User: The target is toxin Y4kP: MLIFWLEAAELDAIEILEYIAQDNITAAYGVYEAIQQQVNHLAEHPKLGRIRRVKGTRELVISGTPYIVAYRVMGEIIQILRILHGAQKWERQFLS

The starting antibody Fv, numbered sequentially along each chain, is: VH: QITLKESGPTLVKPTQTLTLTCTVSGFSVAEKSVHWIRQPPGKALEWLGVIFYSGKKRYNAAFMSRLTITKDNSKNQVVLTMNNMDPVDTATYYCARMLPWTSGFGYWGQGTLVTVSS VL: DIQMTQSPSSLSASVGDRVTITCKASQDIAIFLAWYQQKPGKAPKLLIYDASKLQTGVPDRFSGSGYGTDFTFTISSLQPEDIATYFCQQYLLYPPTFGQGTKLEIK

Expert: All the structures and outcomes here are computed predictions, not experimental measurements.

User: In the first round, what's the predicted binding outcome of VL L92I?

Expert: An improvement. In CDR-L3, VL Leu92 rests against target Leu17 and Ala21. Isoleucine keeps both and also reaches target Ile25. Nearby, VL Ala30 gains target Ile25 and VL Leu93 gains target Ala21 and Gln22, although VL Phe32 loses target Leu17. The differently branched side chain probably fits this hydrophobic helical surface better. This variant becomes the incumbent, the best design so far and the base for further mutations.

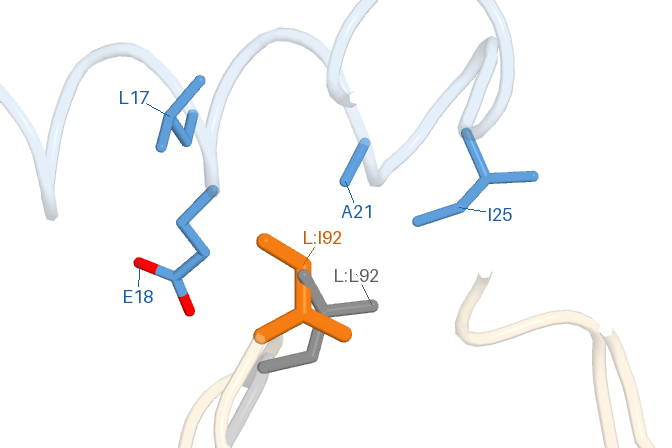
VL L92I, with the old side chain gray, the new one orange, and target Leu17, Glu18, Ala21 and Ile25 blue. These views use one predicted model apiece and draw its polar contacts as dashes; the text follows the consensus of the predictions, so the two can differ.

User: Would VL I92K leave the Fv binding any differently from the incumbent?

Expert: Yes, it is predicted to bind far more weakly. The variant has no reliable pose, so its contacts are unknown. Lysine would bring a charge among target Leu17, Ala21 and Ile25, nonpolar residues that presumably cannot compensate for it. VL Ile92 stays.

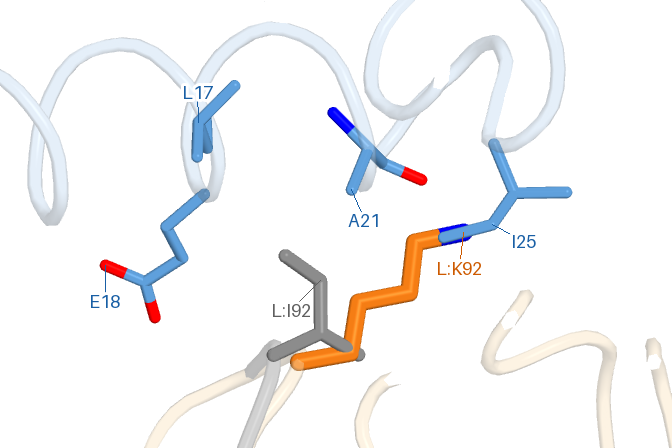
VL I92K laid onto the earlier design's pose, beside target Leu17, Glu18, Ala21 and Ile25.

User: How's predicted binding affected by VL L93D?

Expert: Very negatively. VL Leu93 lies against target Glu18, Ala21 and Gln22, whereas the aspartate variant cannot be placed with confidence. A plausible reason is that it removes nonpolar surface and puts a negative charge near target Glu18. The leucine is kept.

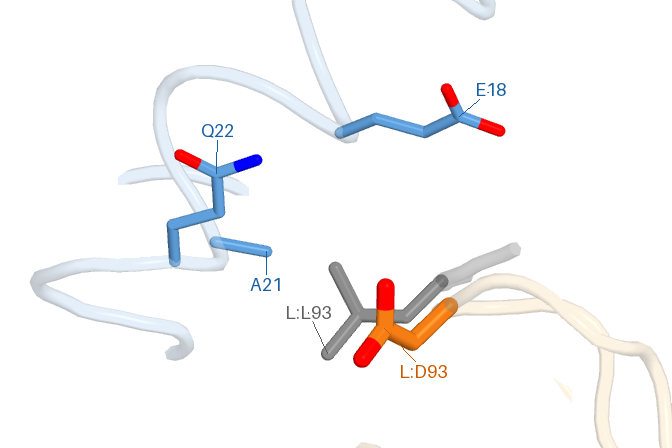
VL L93D with target Glu18, Ala21 and Gln22.

User: Would VH E31D strengthen the Fv's grip on the target?

Expert: No, predicted binding stays roughly where it is. Either acid at this CDR-H1 position only grazes target Glu7, so its length seems to matter little. VL Ala30 loses target Ile25 at no evident cost, and the incumbent stands.

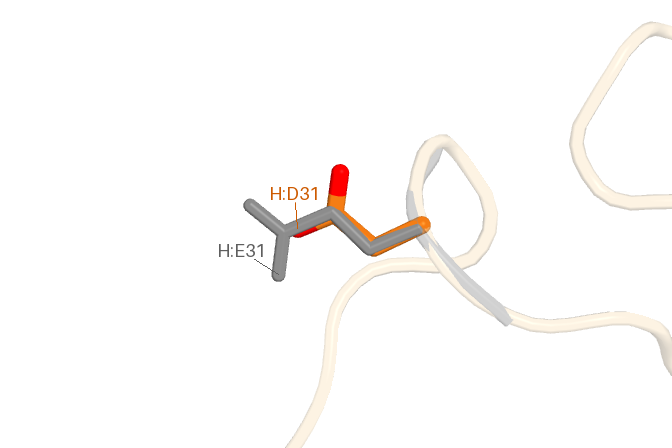
VH E31D, with no target residue close enough to be drawn.

User: What's the computed outcome of VH Y53R?

Expert: A large reduction in predicted binding. VH Tyr53, in CDR-H2, sits against target Glu7 and Ala8. Arginine might seem a natural partner for the glutamate, yet no dependable pose emerges. The site may need the ring's packing more than an opposite charge. The mutation is dropped.

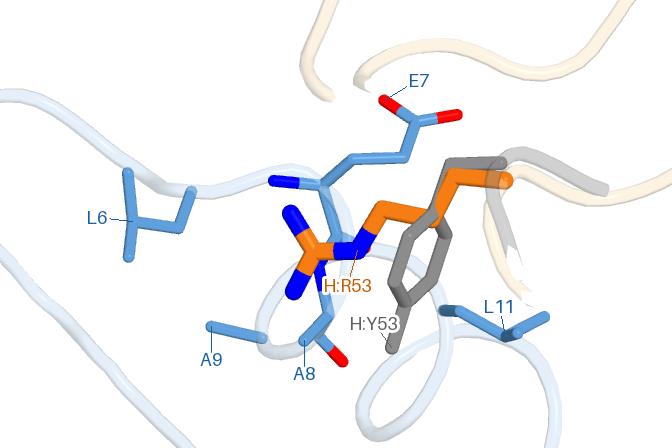
VH Y53R laid onto the earlier design's pose, near target Glu7, Ala8 and Leu11.

User: Would VH W101F make the Fv bind any differently?

Expert: No, essentially no differently in the predictions. VH Trp101, in CDR-H3, nestles among target Trp5, Ala13, Tyr32, Ile35 and Gln36, with a backbone hydrogen bond to target Glu10. Phenylalanine loses that bond and target Ile35 but keeps the rest, which suggests that a smaller aromatic ring supplies the packing that matters. The incumbent retains tryptophan.

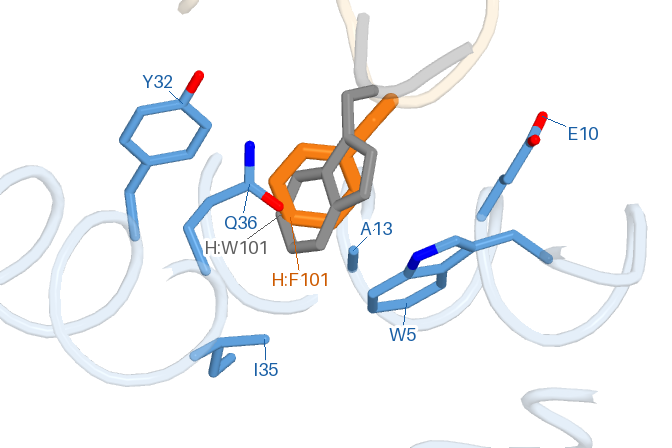
VH W101F among target Trp5, Glu10, Ala13, Tyr32, Ile35 and Gln36.

User: How's modelled binding affected by VH E31N?

Expert: It isn't, really. Asparagine brushes target Glu7 as lightly as glutamate does. Removing a negative charge near an acid can help, but this position is probably too peripheral to benefit. VH Glu31 remains.

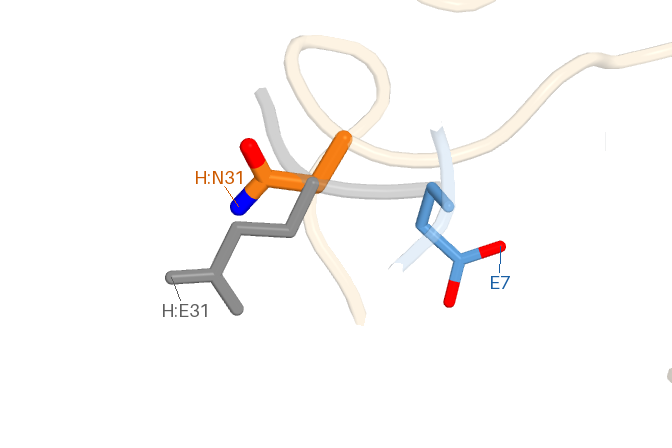
VH E31N beside target Glu7.

User: Would VH M98R tighten the hold on the target?

Expert: Yes, it is predicted to strengthen binding. VH Met98, in CDR-H3, has no consistent contact with the target. Arginine forms a salt bridge with target Glu10 and leans on target Ile14, while VL Phe32 gains target Ile25. A long side chain with a positive tip appears to suit a spot where an acid adjoins a hydrophobic residue. The mutation joins VL L92I in the incumbent.

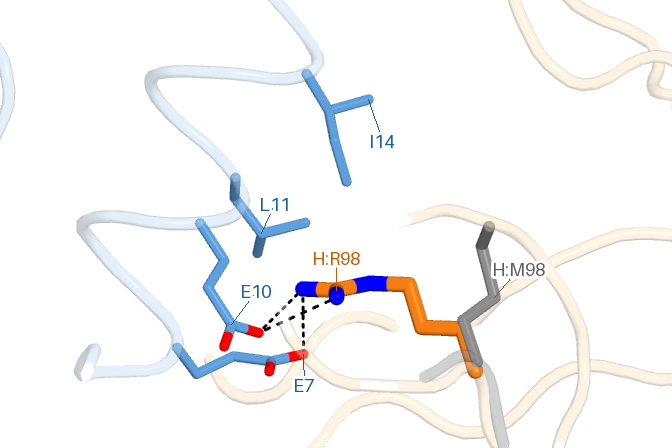
VH M98R with target Glu7, Glu10, Leu11 and Ile14.

User: What's the expected binding outcome of VH Y53M?

Expert: A reduction. Methionine keeps the tyrosine's contact with target Glu7 but trades target Ala8 for Leu11, and both VL Ala30 and VL Phe32 lose target Ile25. Together with the arginine result, this suggests that a flexible chain is a poor substitute for the flat ring. VH Tyr53 stays.

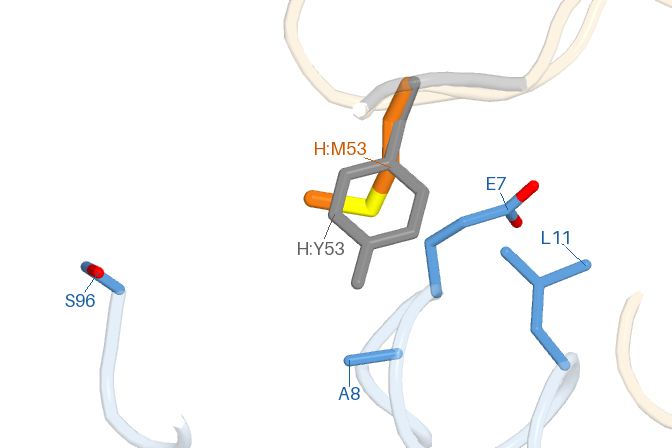
VH Y53M near target Glu7, Ala8 and Leu11.

User: Would VL Y94F leave binding any different from the incumbent's?

Expert: No, it is computed to be about the same. VL Tyr94, in CDR-L3, touches target Glu18 and makes a backbone hydrogen bond to it. Phenylalanine preserves both and adds contact with target Ile14. The hydroxyl looks dispensable, but the incumbent is unchanged.

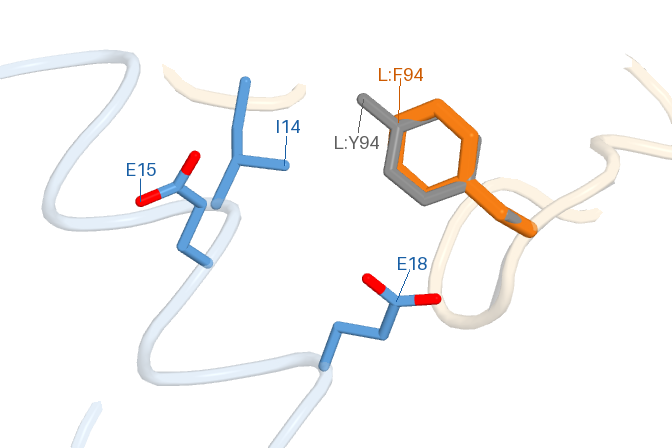
VL Y94F with target Ile14, Glu15 and Glu18.

User: How does VH P100H affect predicted binding?

Expert: Hardly at all. Both residues at this CDR-H3 position only skim target Glu10. Around them, VH Trp101 gains packing against target Glu10, Ile14 and Leu17, while VH Arg98 loses its salt bridge to target Glu10. These shifts may cancel, or the bridge may contribute little. VH Pro100 is retained.

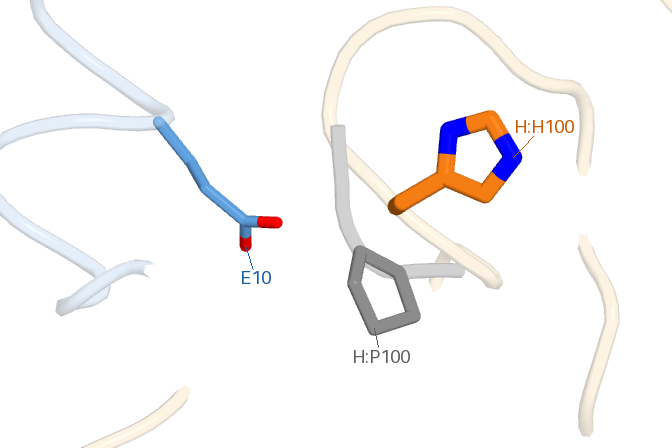
VH P100H beside target Glu10.

User: Would VL Y94E strengthen the grip?

Expert: No, modelled binding stays roughly level. Glutamate keeps the backbone hydrogen bond to target Glu18 but brings a like charge close to it, and VH Arg58 loses its salt bridge to that residue. Elsewhere, VL Asp50 gains contact with target Tyr32. The position may be tolerant because the backbone bond survives with tyrosine, phenylalanine and glutamate alike. The mutation is not carried forward.

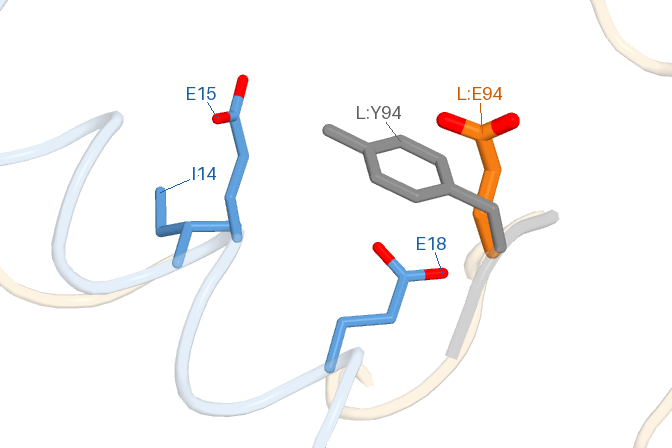
VL Y94E with target Ile14, Glu15 and Glu18.

User: What's the predicted binding outcome of VH T102W?

Expert: A large reduction. VH Thr102, in CDR-H3, just reaches target Ile14, whereas tryptophan presses against target Ile14 and Leu17. However, VH Arg98 loses its salt bridge, and VL Ala30 and VL Phe32 lose target Ile25. The bulky ring may win its own contacts by disturbing the wider fit. The incumbent holds.

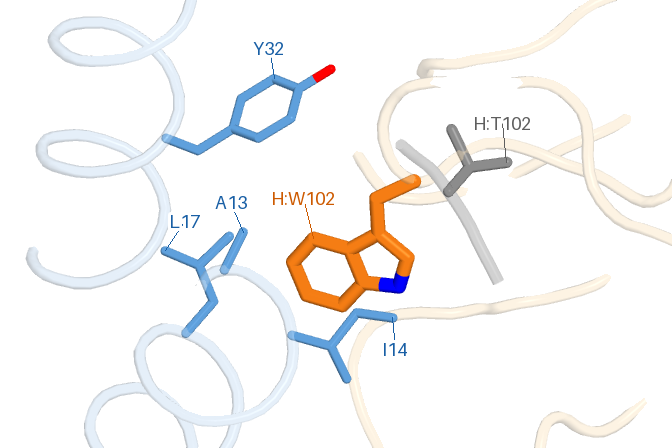
VH T102W among target Ala13, Ile14, Leu17 and Tyr32.

User: Would VH F52H + VH T102P leave the Fv binding any differently?

Expert: Yes, more strongly, by prediction. In CDR-H2, VH His52 rests on target Leu11 as the phenylalanine does. VH Pro102 replaces the threonine's glancing contact with target Ile14 by packing against target Tyr32, and VH Trp101 gains packing with target Glu10 and Ile14. Proline may steady the loop in a useful shape, but neither mutation is tested alone, so the credit belongs to the pair. Both enter the incumbent.

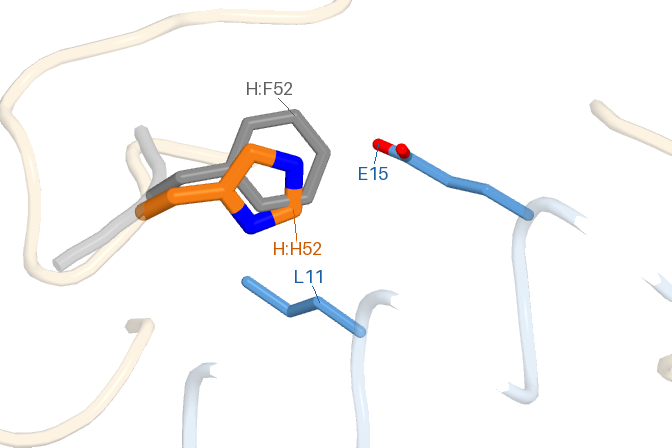
VH F52H with target Leu11 and Glu15.

User: How's computed binding affected by VL F32I?

Expert: Negatively. VL Phe32, in CDR-L1, spans target Ile25, Tyr29 and Tyr32, and isoleucine keeps only the last of these. VL Ala30 also loses target Ile25 and VL Ile92 loses target Leu17, though VH Trp101 gains target Leu17 and Ile35. The broad ring probably covers this aromatic patch in a way isoleucine cannot. Phenylalanine stays.

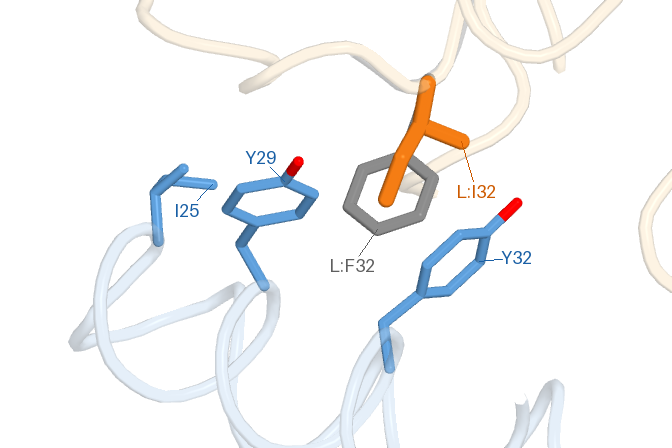
VL F32I with target Ile25, Tyr29 and Tyr32.

User: Would VH Y53W + VL I92L strengthen the hold on the target?

Expert: No, the predicted grip is far weaker. VH Trp53 keeps target Glu7 and Ala8 but loses target Leu11, while VL Leu92 keeps target Ala21 and Ile25 but loses target Leu17. VL Phe32 shifts from target Ile25 to Leu17, VL Ala30 loses target Ile25, and VL Leu93 loses target Gln22. The first round suggests that returning to leucine costs something, but the share of each mutation cannot be separated here. Neither is kept.

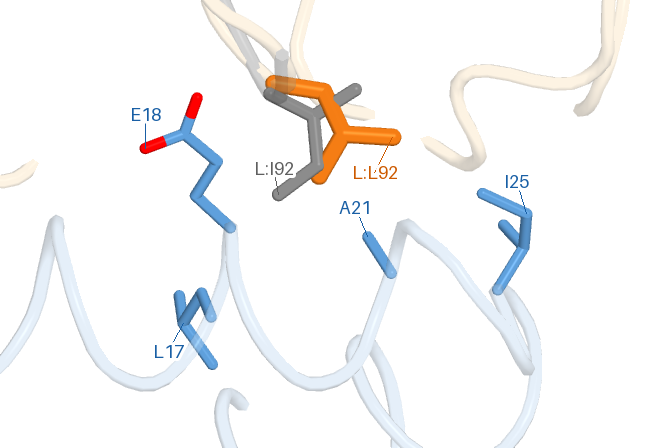
VL I92L with target Leu17, Glu18, Ala21 and Ile25.

User: Which design comes out best overall?

Expert: The one carrying VH F52H + VH M98R + VH T102P + VL L92I. It is predicted to bind far better than the start, and its interface is modelled with confidence: VH: QITLKESGPTLVKPTQTLTLTCTVSGFSVAEKSVHWIRQPPGKALEWLGVIHYSGKKRYNAAFMSRLTITKDNSKNQVVLTMNNMDPVDTATYYCARRLPWPSGFGYWGQGTLVTVSS VL: DIQMTQSPSSLSASVGDRVTITCKASQDIAIFLAWYQQKPGKAPKLLIYDASKLQTGVPDRFSGSGYGTDFTFTISSLQPEDIATYFCQQYILYPPTFGQGTKLEIK

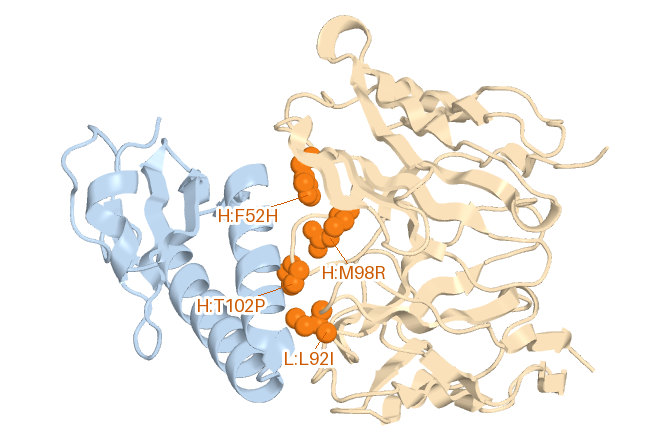
The whole final complex, with the target pale blue, the Fv pale orange, and side chains that differ from the start as orange spheres.

User: What does this target want from a binder?

Expert: The predictions favor closely fitted nonpolar and aromatic side chains along its helices. In VL, that means isoleucine at 92 against target Leu17, Ala21 and Ile25, leucine at 93 against target Glu18, Ala21 and Gln22, and phenylalanine at 32 across target Ile25, Tyr29 and Tyr32.

In VH, they favor tyrosine at 53 over target Glu7, Ala8 and Leu11, and tryptophan or phenylalanine at 101 near target Trp5 and Tyr32. VH His52 and VH Pro102 are favored as a pair. So is arginine over methionine at VH 98, although the final model keeps its packing against target Ile14 without the salt bridge, so charge may not be the whole reason.

VH 31, VH 100 and VL 94 tolerate the substitutions tried without benefiting from them. The predictions argue against lysine at VL 92, aspartate at VL 93, giving up the rings at VH 53 or VL 32, and the bulk of tryptophan at VH 102.